# Substitutions in an antibody against a Roseiflexus DNA polymerase beta domain protein

The target is the DNA polymerase beta domain protein region from Roseiflexus: MKWPDAQTVERALREWAQALAEQHSSVVRVGYIGSYARGDWGVGSDVDVVLIIAQSDLPFEQRAAAWDTTSLPVPVDLLVYTLDEWQNLPRDSRFAQVVEREARWVWER

The starting antibody Fv, with its heavy chain (HC) and light chain (LC) each numbered sequentially: VH: QVQLQQPGAELVKPGASVKLSCKASGYTSTESPINWVKQRPGQGLEWIGNILTSGSYTHYNEKFKNKATLTVDTSSSTAYMQLSSLTSDDSAVYYCANTIYNNYYWGQGTLVTVSA VL: DIVMTQAAPSVPVTPGESVSISCRSSKSLDHPDDITLLYWFLQRPGQSPQLLIYRVSDRASGVPDRFSGSGSGTAFTLRISRVEAEDVGVYYCLQQMHSPKTFGAGTKLELK

Structure prediction before any mutation:
Amino acid sequence: MKWPDAQTVERALREWAQALAEQHSSVVRVGYIGSYARGDWGVGSDVDVVLIIAQSDLPFEQRAAAWDTTSLPVPVDLLVYTLDEWQNLPRDSRFAQVVEREARWVWER
Amino acid sequence: QVQLQQPGAELVKPGASVKLSCKASGYTSTESPINWVKQRPGQGLEWIGNILTSGSYTHYNEKFKNKATLTVDTSSSTAYMQLSSLTSDDSAVYYCANTIYNNYYWGQGTLVTVSA
Amino acid sequence: DIVMTQAAPSVPVTPGESVSISCRSSKSLDHPDDITLLYWFLQRPGQSPQLLIYRVSDRASGVPDRFSGSGSGTAFTLRISRVEAEDVGVYYCLQQMHSPKTFGAGTKLELK
């Protein structure tokens, strides 16, 4: 067996999110989208993680590097939104539609 | 329909503290922050800080970090702001406001008057 | 801190006239997902602020379509077509992209 399955990745995400939220009171919600959420992952797939935090001093494009994902068993595409941004995500955007259709939430405060 | 209820006025003496309340009703989300905003008479609006309705996280404007303390009583759905070491510069209307899903709801404001 | 500049402190207007109110930020408010947290509020005399426009250009529920917002980057505009008497008050812009959240100083709309 060469590449982690969806059950393995989701379990690791739940543990990671729990530990993260214990260390950082700003963590509001953690979930994932993409091939692991849809079930069409394969060898080489990364996991697309959505992290919602109460506040950030960093511009959107710089936030992901501030969070340690190295304990997760696959490569991670991390998107970090503030709660204000998340609550104002345009409902008709392609990203909002993807989230509505396929997001799996593994931790909520 | 979100509603934020604030008492109308507080008269306090210089050097004292006051604790302002903001009772929230009419919404179902637990993730909505309560923001606090100051407006001096005839002046503009200043953001003081906010607190998650869970009480787990607060964020302050640096200008107010030694003046204001934000708390929440989750059992009564009431947010509080304590203002300390009051001076005449603290005389203002203080609003609470709640942002939830493309809306911005304001309380009616509490007029704080600091007078000897 | 991000400075929000409303260059005009007041704007006199005749009923039925159209008006634009300007707001400029000291840094870009752009976001790659079009989540620019730029708001417009109206505060009528003796009242709390009320939301008019969120996300630069979206009207809040119950706000007449004669109110419209536009802009990007550092420059934003609230347009009011066919101004009515109840539009009198102070208009504030607010940015919530960067901490601390900051308001413009306000633009007072006066009939005459």

All structures here are predicted, and every binding outcome is computed from them rather than measured.

1. What does LC D34T do in CDR-L1? Prediction: computed binding goes down sharply. LC D34 only grazes target P90, yet with threonine the antibody has no reliable placement on the target. So faint a contact does not explain the loss. Aspartate may support the loop's shape in a way that β-branched threonine cannot. The starting design remains the template, the best design so far, on which each new variant is built.

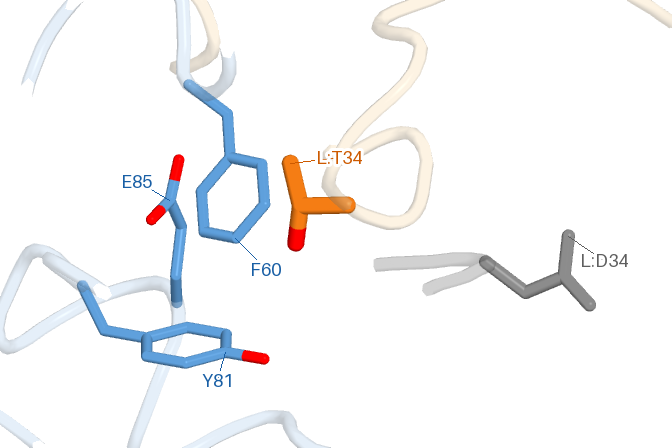
LC D34T laid onto the template's pose, with the old side chain in gray, the new one in orange and target F60, Y81 and E85 in blue. Throughout, dashed lines are the polar contacts of just the one model drawn; the discussion ignores those that don't recur across predictions.

2. How do HC S56D and LC I35H fare together? Prediction: the variant is a much poorer predicted binder. In CDR-H2, the new aspartate keeps serine's contact with target R109 and adds a salt bridge. In CDR-L1, isoleucine lies against target Y81, E85, N88 and L89, whereas histidine meets only L89 and P90. The lost packing plausibly outweighs the new charge pair, though neither substitution is tested alone.

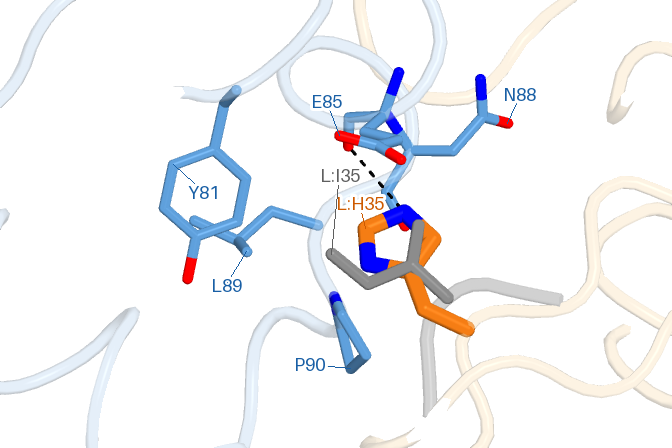
LC I35H with target Y81, E85, N88, L89 and P90.

3. What happens with HC L52Q and LC S99G? Prediction: the modelled interface deteriorates badly. In the template, HC L52 of CDR-H2 rests against target A54, and LC S99 of CDR-L3 brushes target Q55 and D57. The variant cannot be docked with confidence. Glutamine puts a polar group at a nonpolar contact and glycine may loosen its loop, so either could be responsible.

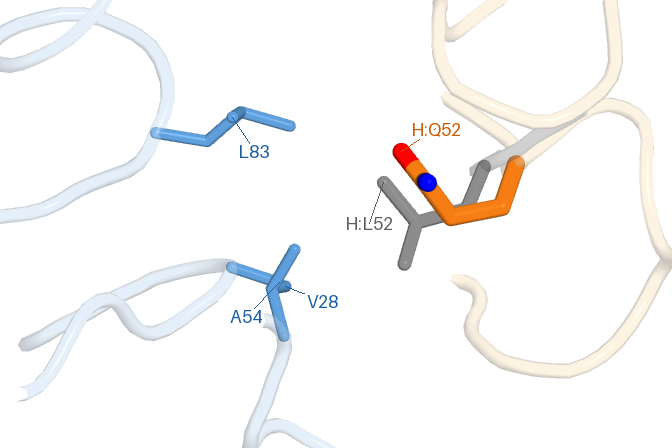
HC L52Q laid onto the template's pose, with target V28, A54 and L83.

4. What is the effect of HC Y57S? Prediction: it is strongly deleterious to computed binding. This CDR-H2 tyrosine spreads across target loop residues S25, S26, A54 and Q55, and with serine no dependable pose emerges. Serine retains a hydroxyl but has none of the ring's reach, which suggests that broad surface coverage matters here.

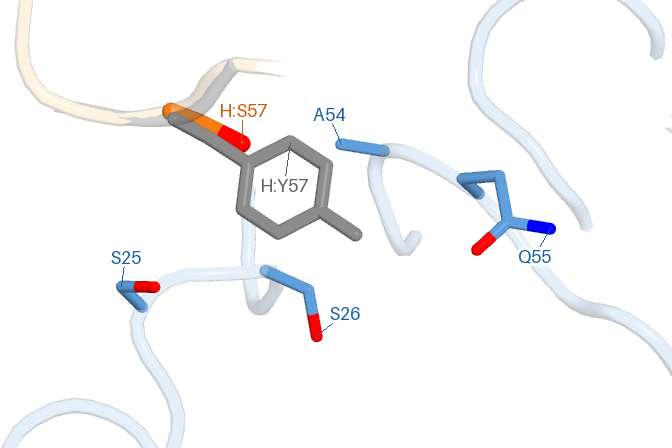
HC Y57S laid onto the template's pose, with target S25, S26, A54 and Q55.

5. How does the design respond to HC L52F? Prediction: it becomes a far poorer predicted binder. Leucine's contact with target A54 gives way to an uncertain pose. Phenylalanine is also hydrophobic, so nonpolar character alone seems insufficient. Its larger, rigid ring may not fit the space leucine occupies.

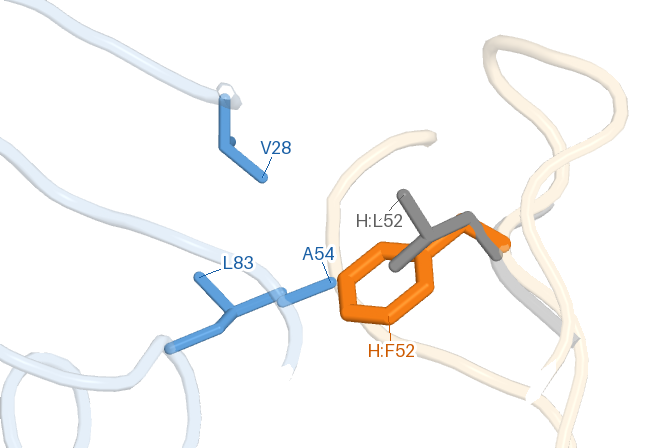
HC L52F laid onto the template's pose, with target V28, A54 and L83.

6. What comes of pairing LC D33S with LC I35P? Prediction: computed binding falls steeply. In the template, LC D33 touches and hydrogen-bonds to target Y81, while LC I35 covers Y81, E85, N88 and L89. The variant has no trustworthy pose. Serine shortens one side chain and proline constrains the backbone at the other, so CDR-L1 may lose both reach and shape.

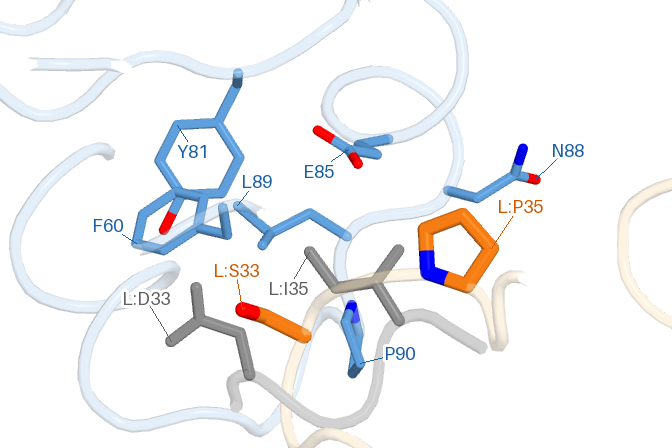
LC D33S and LC I35P with target F60, Y81, E85, N88, L89 and P90.

7. Where do HC I100V and LC R55K take the design? Prediction: the modelled interface deteriorates severely, and the antibody's position becomes uncertain. HC I100 in CDR-H3 only skims target Q87. LC R55 in CDR-L2 lies along target N88 and P90 and hydrogen-bonds to the N88 backbone. Lysine keeps the charge but lacks arginine's flat guanidinium group. That could matter, although the smaller valine may also contribute.

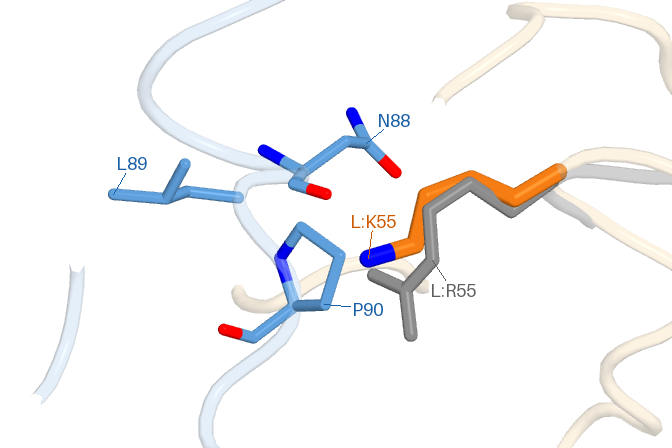
LC R55K laid onto the template's pose, with target N88, L89 and P90.

8. What do LC H31D and LC I35F do together? Prediction: computed binding is about unchanged, but the antibody adopts a different pose. LC H31 originally contacts target F60 and E85; the aspartate instead hydrogen-bonds to the side chain and backbone of target S25. LC F35 leaves isoleucine's patch around target Y81 for S25, S26, A54 and Q55, the surface HC Y57 covers in the template. The result says little about how either substitution suits the original site, and the template stays.

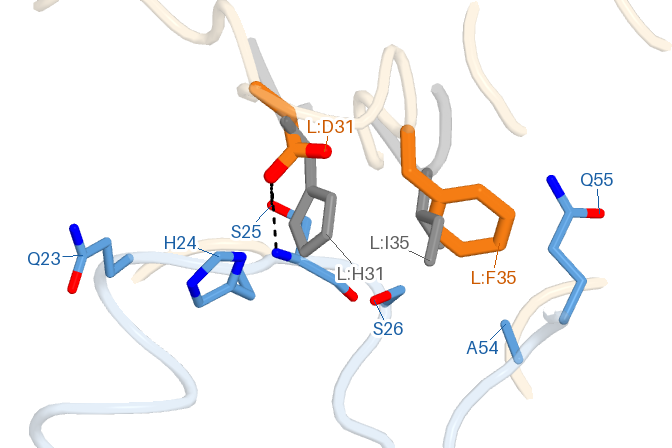
LC H31D and LC I35F, with the old binder laid onto the new pose beside target Q23, H24, S25, S26, A54 and Q55.

9. How does the combination of HC E31F and HC Y57D perform? Prediction: it is expected to be highly deleterious. In CDR-H1, phenylalanine keeps glutamate's contact with target V28 and removes a negative charge near target E108. However, HC D57 only grazes target S26 and A54, and HC S56 loses target R109. Given variant 4, removing the tyrosine is the likelier cause, and any benefit from HC E31F would be hidden.

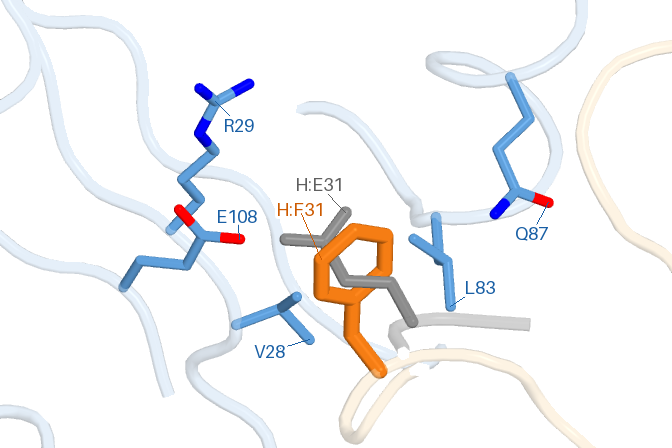
HC E31F with target V28, R29, L83, Q87 and E108.

10. What follows from LC D33L on its own? Prediction: the variant is a better predicted binder. Aspartate's hydrogen bond to target Y81 disappears, while leucine nestles against both Y81 and F60. Elsewhere, HC N102 gains a backbone-to-backbone hydrogen bond with target Q87, and LC I35 loses target L89. The two aromatic rings probably suit a nonpolar neighbour better than a carboxylate, which is costly to strip of water. This variant becomes the template.

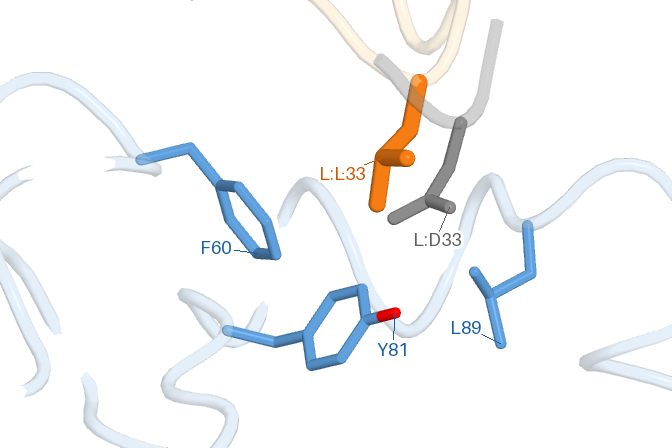
LC D33L with target F60, Y81 and L89.

11. What is the result of LC Y39F with LC Q96L? Prediction: computed binding drops a long way. Without its hydroxyl, LC position 39 loses the hydrogen bond to target N88 and hardly reaches that residue. In CDR-L3, leucine grazes target D84 just as glutamine does. Other contacts also vanish: HC E31 with target L83, HC L52 with A54, and LC I35 with Y81. The missing hydroxyl is a reasonable suspect, but the pair cannot be separated.

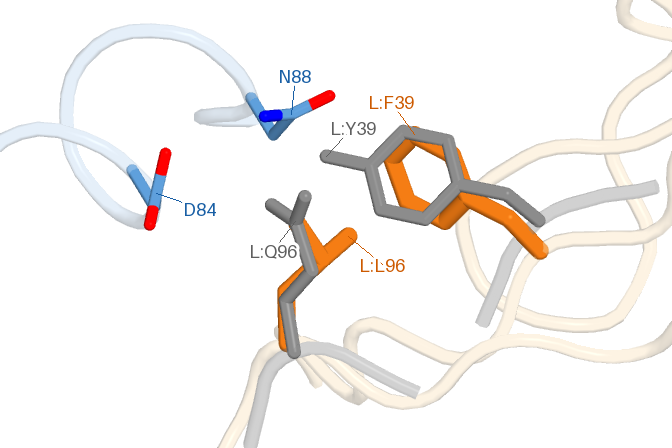
LC Y39F and LC Q96L with target D84 and N88.

12. What does HC T99D do in CDR-H3? Prediction: the modelled interface deteriorates greatly. Threonine lightly touches target Q87, whereas aspartate brings a negative charge close to target D84. The pose shifts, separating HC E31 from target L83, HC L52 from A54, and HC Y101 from Q87. Repulsion is the likely cause, showing how even a marginal contact position can restrict the choice of charge.

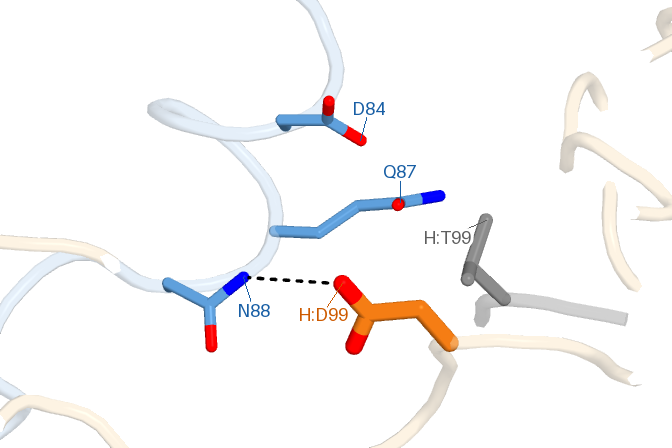
HC T99D with target D84, Q87 and N88.

13. How does HC L52I compare with the template? Prediction: it is essentially neutral for computed binding. Leucine's firm contact with target A54 is replaced by glancing ones with V28, A54, L83 and R109. Together with variant 5, this suggests that the site accepts an aliphatic side chain of leucine's size more readily than an aromatic ring. The template keeps leucine.

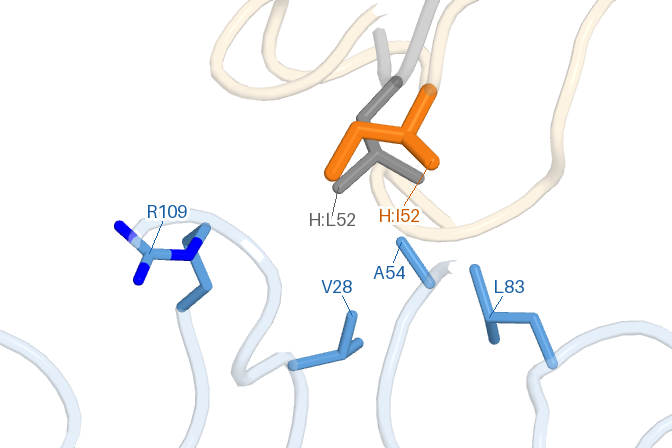
HC L52I with target V28, A54, L83 and R109.

14. What happens when LC Y39D accompanies LC R55Y? Prediction: the result is a much poorer predicted binder. LC Y55 retains arginine's contacts with target N88 and P90 and adds packing and a hydrogen bond to the backbone of L89. LC D39, however, gives up the hydrogen bond to N88 and makes no lasting target contact. LC I35 trades target N88 for L89, LC P32 loses F60, and HC E31 loses L83. As in variant 11, removing LC Y39 coincides with a large loss, although neither variant isolates it.

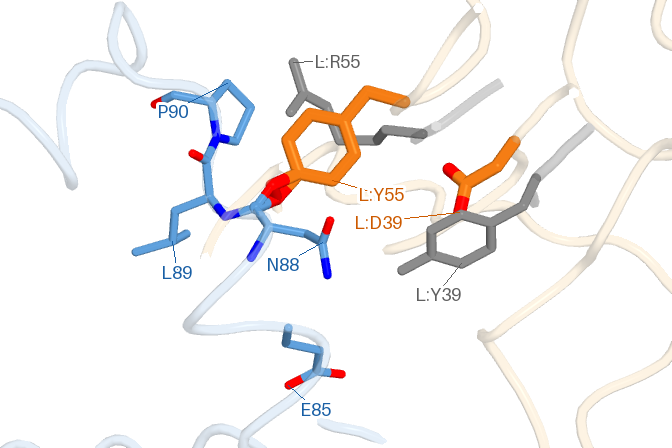
LC Y39D and LC R55Y with target E85, N88, L89 and P90.

15. How do HC P33L and LC Q96A fare as a pair? Prediction: the modelled interface improves. In CDR-H1, leucine contacts target L83 as proline does, while LC A96 gives up glutamine's faint contact with target D84. HC E31 no longer touches L83 or sits close to the like-charged target E108. Better hydrophobic fit, reduced repulsion or extra room could each help, so neither substitution takes the credit alone. Both are carried into the template.

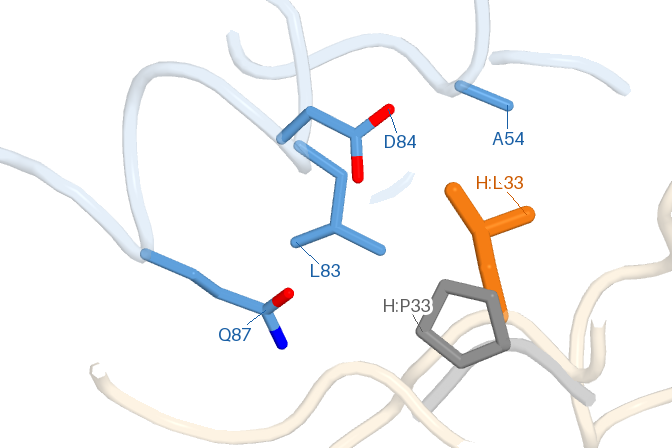
HC P33L with target A54, L83, D84 and Q87.

16. What effect does HC Y57Q have? Prediction: computed binding goes down. Glutamine hydrogen-bonds to target S25 and the S26 backbone and lies against S26 and A54, but it loses tyrosine's packing against S25 and Q55. The new hydrogen bonds apparently do not make up for the ring, in keeping with the serine and aspartate variants. The template is unchanged.

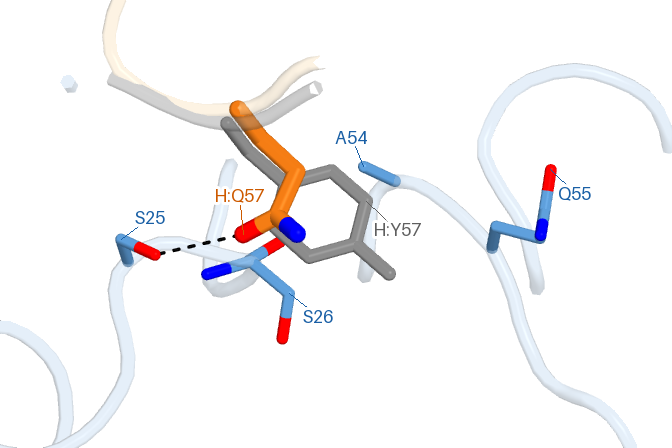
HC Y57Q with target S25, S26, A54 and Q55.

The best design overall is variant 15, carrying LC D33L, HC P33L and LC Q96A. It is a far better predicted binder than the starting antibody, and its interface is modelled with confidence.

Its sequence is: VH: QVQLQQPGAELVKPGASVKLSCKASGYTSTESLINWVKQRPGQGLEWIGNILTSGSYTHYNEKFKNKATLTVDTSSSTAYMQLSSLTSDDSAVYYCANTIYNNYYWGQGTLVTVSA VL: DIVMTQAAPSVPVTPGESVSISCRSSKSLDHPLDITLLYWFLQRPGQSPQLLIYRVSDRASGVPDRFSGSGSGTAFTLRISRVEAEDVGVYYCLQAMHSPKTFGAGTKLELK

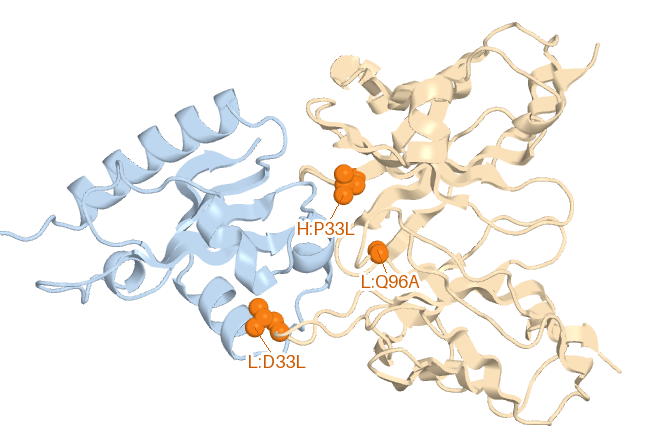
The final complex, with the target in pale blue, the binder in pale orange and the side chains that differ from the start as orange spheres.

For this target, the predictions favor nonpolar side chains against its hydrophobic patches. The clearest case is leucine at LC 33, against target F60 and Y81. Leucine at HC 33 meets target L83, though it is tested only alongside alanine at LC 96. HC 52, beside target V28 and A54, suits leucine or isoleucine, and HC 57 does best with tyrosine spanning target S25, S26, A54 and Q55.

Along the target helix from L83 to N88, the favored design combines packing with well-placed polar groups. LC I35 and LC L37 lie against E85 and N88, LC H31 hydrogen-bonds to E85, and LC K101 forms a salt bridge with D84. LC Y39 hydrogen-bonds to N88, LC R55 rests against N88 and P90, and the backbones of HC T99 and HC N102 hydrogen-bond to Q87.

The predictions argue against a negative charge at HC 99 near target D84, phenylalanine at HC 52, smaller polar residues at HC 57 and threonine at LC 34. Less firmly, since the evidence comes from paired substitutions, they favor keeping LC I35, Y39 and R55. Across these variants, a new hydrogen bond or salt bridge does not improve computed binding when close packing is given up along with it.